# Residue replacements in a nanobody against a DUF3788 domain-containing protein

Target, a DUF3788 domain-containing protein: MLTVIGTKAALWSEFRTYLATHYDHEPNLSIGKKEHDWTIRYRKSGKTLVTLSPEKNGFCVLVVLGKDEVTRAVEADLNPYVKHIFETAKQYHDGRWLWIRPRNKKDIESIKTLLRVKKRPKMTSEK

Starting nanobody, numbered sequentially along the chain: QVQLQESGGGLVQPGGSLRLSCAASGRTDGIAIMSWFRQAPGKEREFVAVAAIILDRTFYADSVQGRFTVSRDDAKNTVYLQMNSLKPEDTAVYYCAISQFGSSNRLKFYWGQGTQVTVSA

Co-folded model of the target and the binder:
């Protein structure tokens, strides 16, 4: 049964399982030089799919969307929380940076939707 | 506050083995990552190995992959570094570091004092 910290731990585990099941990107642990901050980048062939950053009572998910990906994400079925983050995120020349702190499973489902816009998952159905 | 006690360093011949220990005591709640770094004379401190508890995964620097193994004893809040097939280039002061959530939302690093490992004939 989940506690407050256990509920976020369950979201953490669910999301990592989804990444391992549906994508070939492997987690790479990265540390900052001065502060030794840890981040987990899911990377393949020099490209980052998603970045995870642990936090005291949760975690942050960073999805960076390029120009074409932003255009496709406009039509994505995102819950109100994630949609607001997408609509209000700063647009940089290298992409739109979506910093999402999941609160519940619906937030996770919206993040999965954003990842599908960014990169088609491995075939997981039929056959 | 969390306190770190390293042990297990020493002098060893090339090809030999050593096992380092780092015991955490005091405030040990919320330890997310336990890691080993090293610093050779005249060089910058470098990453060696990590037990990323929050990922249930271990990671190693390329230079030690296949020779070193990091492990934990959760009951003792202790991280170990088993060092096999030691080479002169492994000579360094080895530091334990843990990453733990403090009062802020961010992980903070806490460092041990280091233990000397010397590999020479």
């Amino acid at each position: 049964m989940l506690t407050v910290i256990g509920t976020k731990a369950a979201l953490w585990s669910e999301f990592r399982t989804y990444l391992a099941t549906h994508y070939d990107h492997e987690p790479n642990l990265s540390i900052g030089k001065k502060e030794h901050d840890w981040t987990i980048r899911y990377r393949k062939s020099g490209k980052t799919l998603v970045t995870l950053s642990p936090e005291k009572n949760g975690f942050c998910v960073l999805v960076v969307l390029g120009k074409d990906e932003v255009t496709r994400a406009v039509e994505a079925d995102l819950n109100p929380y994630v949609k607001h983050i997408f609509e209000t995120a700063k647009q940089y020349h290298d992409g739109r940076w979506l910093w999402i702190r999941p609160r519940n499973k619906k937030d996770i489902e919206s993040i999965k939707t954003l990842l599908r816009v960014k990169k088609r998952p491995k075939m997981t159905s039929e056959k | 506050q969390v306190q770190l006690q390293e042990s297990g360093g020493g002098l060893v011949q090339p090809g030999g083995s050593l096992r380092l220990s780092c015991a955490a005591s005091g405030r040990t709640d919320g330890i997310a990552i336990m890691s080993w770094f090293r610093q050779a004379p005249g060089k910058e401190r470098e990453f060696v190995a990590v037990a990323a508890i929050i990922l249930d995964r271990t990671f190693y620097a390329d230079s030690v992959q296949g020779r070193f193994t990091v492990s934990r004893d959760d009951a003792k809040n202790t991280v170990y570094l088993q060092m096999n097939s030691l080479k002169p280039e492994d000579t360094a002061v080895y530091y334990c570091a843990i990453s733990q959530f403090g009062s802020s939302n961010r992980l903070k690093f806490y460092w041990g004092q280091g233990t000397q490992v010397t590999v020479s004939a």

Nothing here was measured experimentally; all structures and binding effects were computed predictions.

## F101Y/F109V

The first candidate changed two rings in the binder's CDR3 loop. F101 lay against target P54, E55 and K56, and F109 against target H36 and W38. The pair underperformed the starting design in silico. No reliable binding geometry emerged, so the loss could not be traced to either the added hydroxyl or the missing ring. The starting sequence remained the working design.

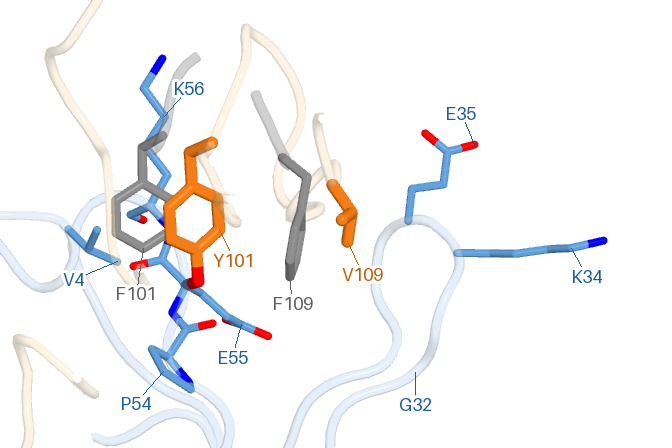
F101Y/F109V near target E35, P54, E55 and K56, with old side chains in gray, new ones in orange and target residues in blue. Only one of the repeated predictions is pictured each time, with dashes for its possible hydrogen bonds; the description keeps to bonds found in a majority of the models.

## I54L/R106N

Binder I54, in CDR2, touched target W12 and P54 and made a backbone hydrogen bond to W12. In CDR3, R106 formed a salt bridge with target D37. Replacing both was predicted to destabilize the complex, and the candidate was dropped. Its placement was uncertain, but either the altered branching or the lost charge could have contributed.

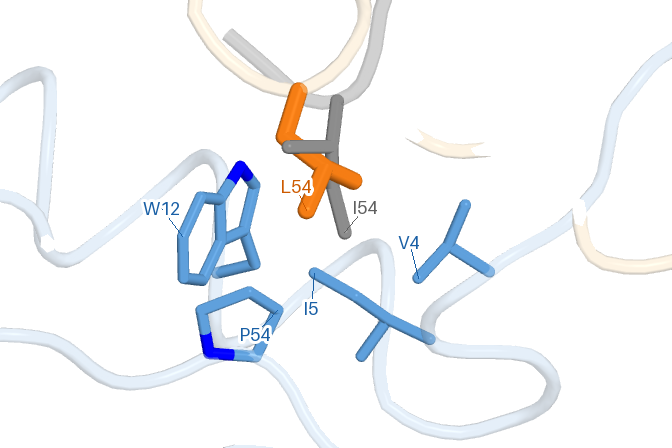
I54L beside target V4, I5, W12 and P54.

## T58N/F101L

T58 in CDR2 had no consistent partner, whereas binder F101 covered the target stretch from P54 to K56. This combination was computed to be unfavorable and was discarded. Leucine kept the hydrophobic character without the flat ring, but no dependable model showed whether that mattered.

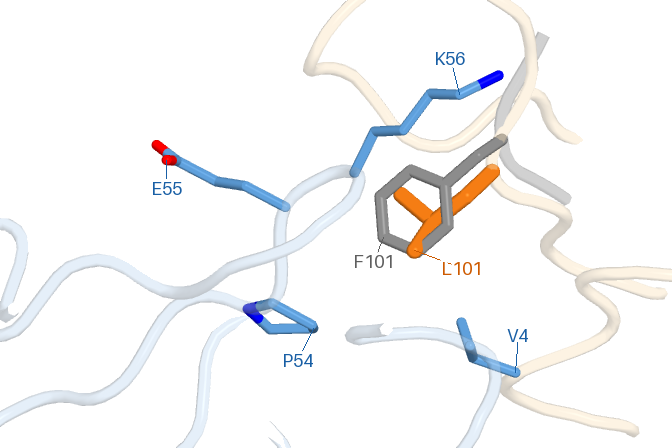
F101L with target V4, P54, E55 and K56.

## F59I

The ring of F59, in CDR2, rested on L29 in a target strand. Isoleucine here was expected to reduce affinity, so phenylalanine stayed. Although the new contacts could not be established, this lone replacement suggested that a broad ring covered the strand better than a branched aliphatic group.

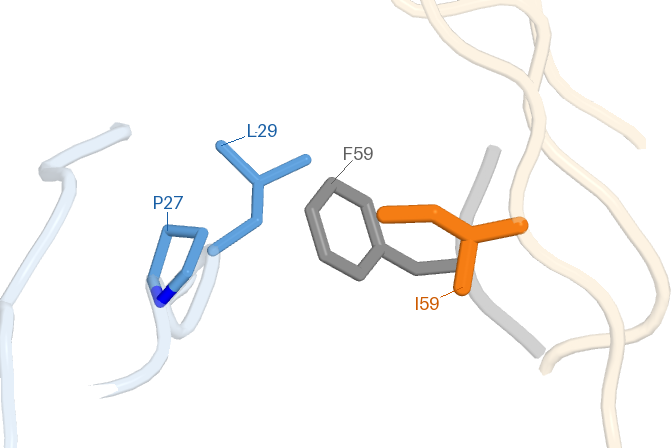
F59I next to target P27 and L29.

## I54R/L107H

Binder I54 sat against target W12 and P54, while L107 in CDR3 only grazed target D37, W38 and P54. In silico, the candidate underperformed by a wide margin and was set aside. It could not be placed reliably. A charge on a nonpolar patch was a plausible cost, though the histidine may have shared the blame.

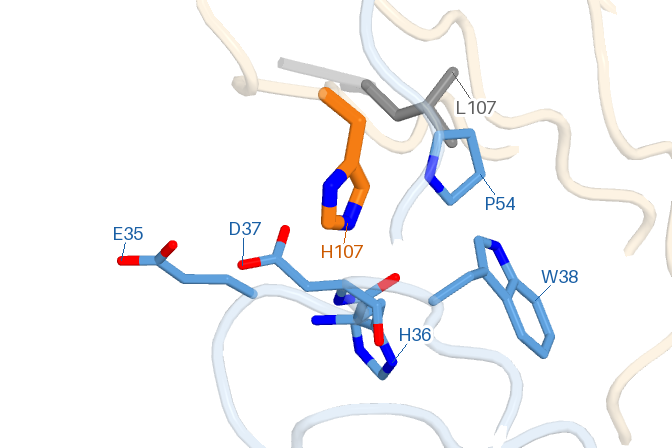
L107H laid onto the earlier design's pose, near target H36, D37, W38 and P54.

## I54E/N105K

Here the binder's contact with target W12 and P54 became acidic. The second replacement removed N105 of CDR3, which hydrogen-bonded to target E55 and the K56 backbone. The computed effect was unfavorable, leaving the working design unchanged. No clear geometry supported an explanation, and every change at binder position 54 had come with a companion, so a preference for isoleucine was only an inference.

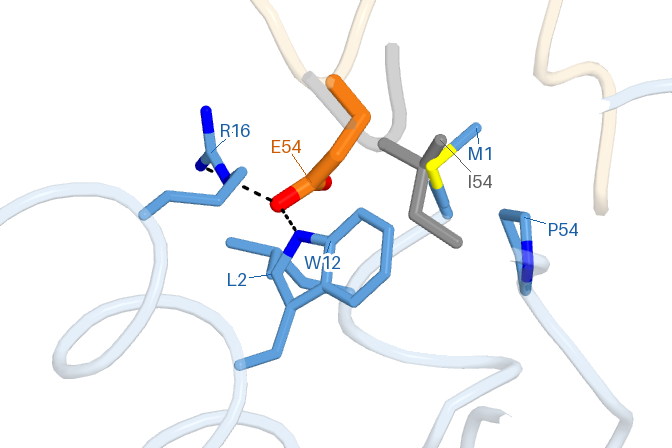
I54E among target M1, W12, R16 and P54.

## F109W

Binder F109, which leaned on target H36 and W38, was enlarged to tryptophan. The replacement was predicted to stabilize the complex and entered the working design.

W109 touched target I31 and W38, and binder A32 and I54 also reached W38. Meanwhile, framework F37 lost target I31, and binder N105 rearranged its contacts with target E55 and K56, giving up a hydrogen bond. The larger indole probably filled this hydrophobic region more fully.

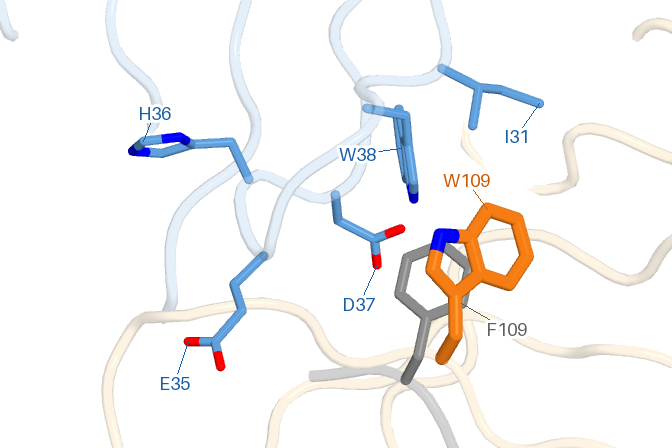
F109W with target I31, H36, D37 and W38.

## L107S

In the new working design, binder L107 lay against target W38. A candidate with serine there outperformed it in silico and was carried forward.

S107 made only slight contact with target W38, but binder F101 now reached that ring. Binder W109 gained a hydrogen bond to the backbone of target H36, and framework W111 settled against the same histidine, while binder N105 lost its packing with target K56. The smaller side chain may have let its neighbors approach more closely.

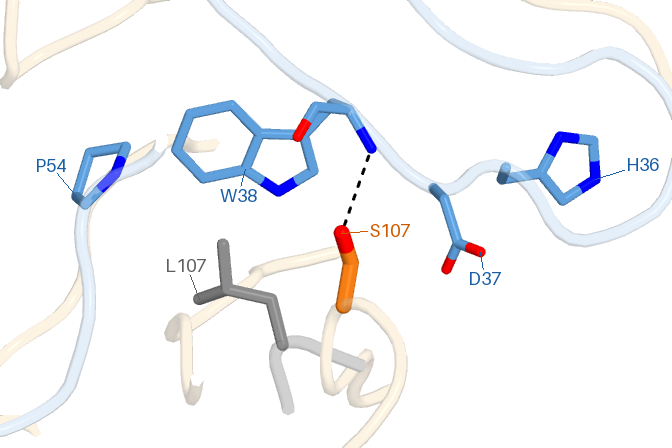
L107S near target H36, D37, W38 and P54.

## F59W/S107I

Both replacements added bulk to the binder: F59 lay along target N28 and L29, and S107 skimmed target W38. Together they were expected to reduce affinity sharply, and neither was kept. The binding mode was unresolved. Crowding at position 107 would fit the earlier benefit of serine, but tryptophan might also have been too large at 59.

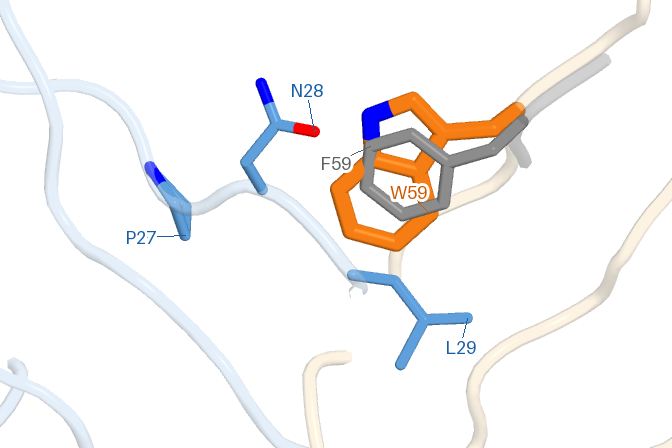
F59W beside target P27, N28 and L29.

## D56E/S103R

Neither D56 in CDR2 nor S103 in CDR3 had a lasting contact with the target. Changing both was computed to be favorable, and the working design took them on. E56 still had no regular partner, and R103 merely brushed target K56, so the contacts did not explain the gain.

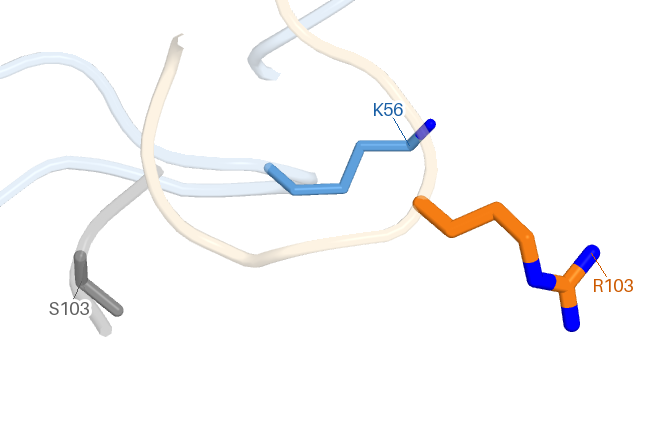
S103R near target K56, with the old binder laid onto the new pose.

## V50Y/S104V

V50 in CDR2 touched target L29, and S104 in CDR3 lay just within reach of target K56. A large destabilization of the complex was predicted, and the pair was rejected. With no trustworthy structure, the cause stayed open: tyrosine may have crowded the target strand, or valine may have suited the loop's polar surroundings poorly.

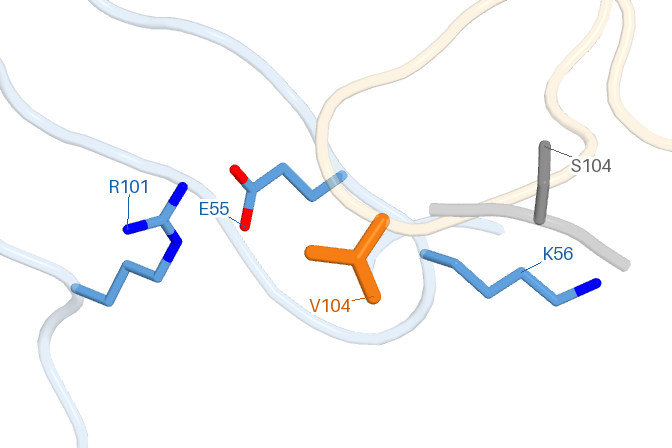
S104V laid onto the earlier design's pose, with target E55, K56 and R101.

## W109F

This candidate returned binder position 109 to phenylalanine. W109 had been contacting target H36 and W38 and hydrogen-bonding to the H36 backbone. The reversal underperformed in silico, so tryptophan was retained.

F109 touched target I31, E35, H36 and W38, and binder R106 regained a salt bridge with target D37. Phenylalanine, however, has a smaller ring and no side-chain hydrogen-bond donor, and those losses apparently outweighed the added contacts.

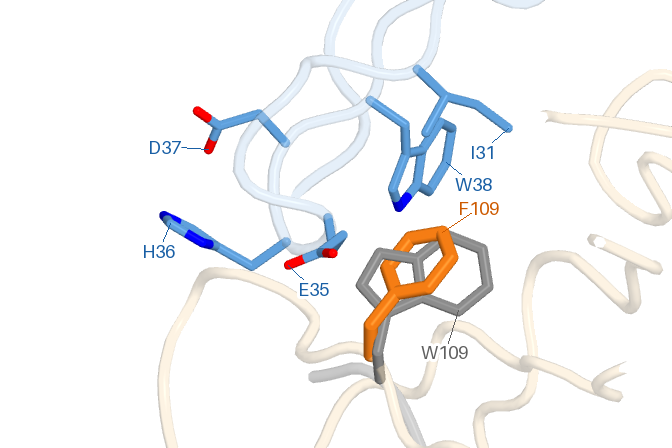
W109F among target I31, E35, H36, D37 and W38.

## Q100R/F101T

In CDR3, Q100 had no persistent partner, while F101 spread across target M1, V4, W38, P54 and E55. The double replacement was expected to enhance affinity and was adopted.

The binder shifted on the target. R100 lightly touched target V4, W38 and P54, and T101 met target V4 and E55 and made a backbone hydrogen bond to W38. Further backbone hydrogen bonds linked binder G102 to target P54 and binder R103 to target S53. Binder I54 exchanged target M1, W38 and I40 for I5. Removing the ring may have let the loop's main chain move in, although neither replacement was tested alone.

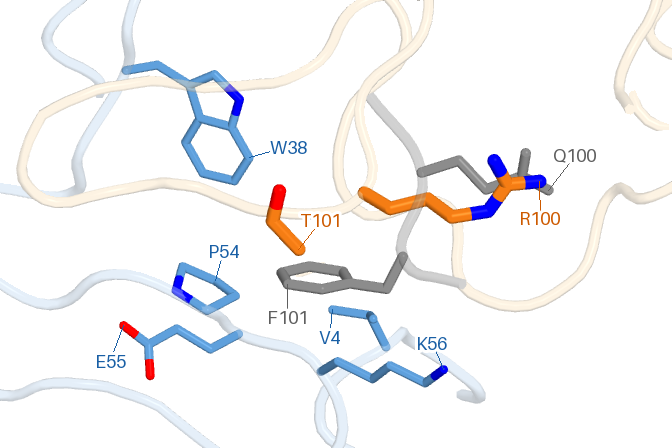
Q100R/F101T with target V4, W38, P54 and E55, the old binder laid onto the new pose.

## R103K/N105Q

After the shift, binder R103 had its backbone hydrogen bond to target S53, and binder N105 no longer held a regular contact. Exchanging both for close chemical relatives was predicted to stabilize the complex, and this candidate became the working design.

K103 kept the bond to target S53, lay against target D37 and T39, formed a salt bridge with D37 and paired its backbone with that of target W38. Q105 reached target E55 and hydrogen-bonded to the K56 backbone. Lysine's compact charged tip and glutamine's extra reach may both have suited the repositioned loop.

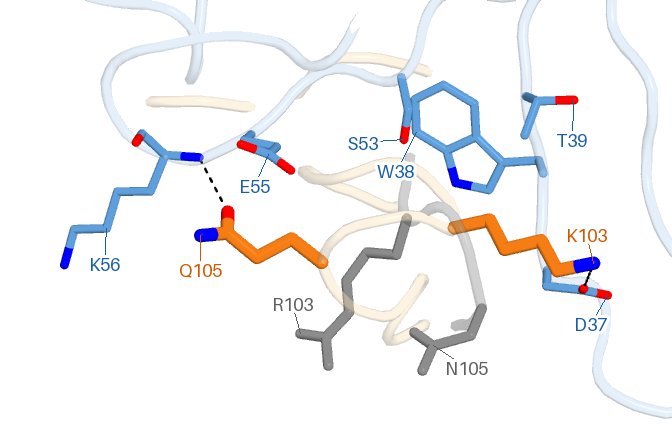
R103K/N105Q with target D37, W38, T39, S53, E55 and K56.

## I33G/I53V

I33 in CDR1 rested against target W38, and I53 in CDR2 against target M1. Trimming both was computed to be strongly unfavorable, and the isoleucines stayed. The new contacts could not be assigned. Glycine removed a whole side chain and added flexibility, making it the likelier cause, but its effect was not isolated.

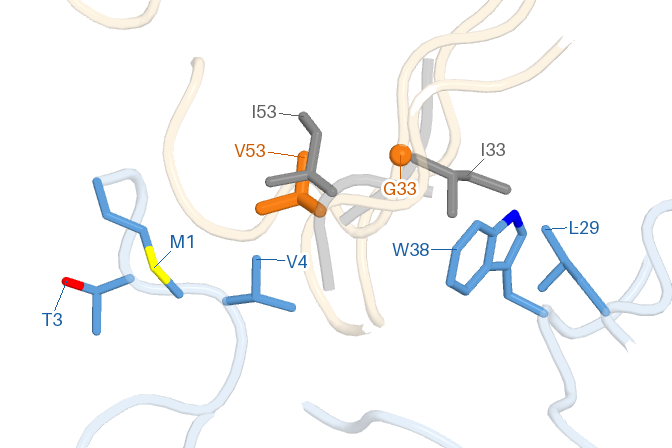
I33G/I53V near target M1, V4, L29 and W38.

## The resulting design and the target's preferences

The best design overall carried D56E/Q100R/F101T/S103K/N105Q/L107S/F109W. It far outperformed the starting nanobody in silico, and its interface was modelled with confidence.

Final sequence: QVQLQESGGGLVQPGGSLRLSCAASGRTDGIAIMSWFRQAPGKEREFVAVAAIILERTFYADSVQGRFTVSRDDAKNTVYLQMNSLKPEDTAVYYCAISRTGKSQRSKWYWGQGTQVTVSA

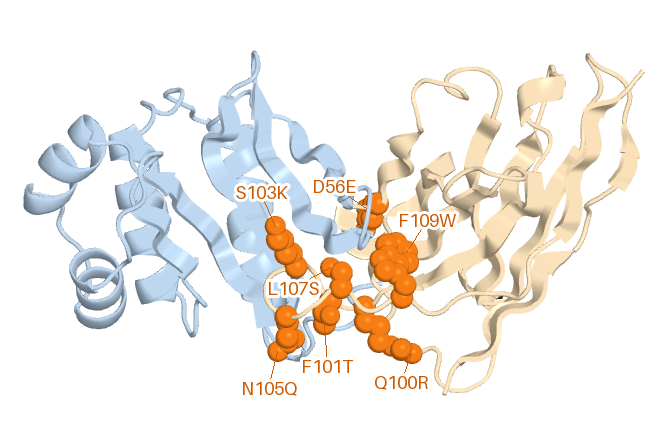
The whole final complex, with the target in pale blue, the binder in pale orange and side chains that differ from the start as orange spheres.

The predictions favored a binder that surrounded target W38, using A32, I33, S99, S107 and W109. The clearest preferences, each supported by a single replacement, were tryptophan at 109 beside target H36, a small serine at 107, and phenylalanine over isoleucine at 59 along target P27 to L29.

Elsewhere in CDR2, the favored design kept aliphatic side chains: V50 on target L29, I54 on target I5, W12 and P54, and L55 on target R16, P27 and I40. Binder R57 added a salt bridge to target E26. In the middle of CDR3, the predictions favored a polar segment rich in hydrogen bonds. T101, G102, S104 and Q105 engaged target W38 and S53 to K56, while K103 supplied a positive charge beside target D37.

The predictions disfavored candidates with a charge at binder position 54, more bulk at 50 or 107, valine at 104, or trimmed side chains at 33 and 53. These warnings came mostly from paired replacements, so they applied more firmly to the combinations than to any one residue.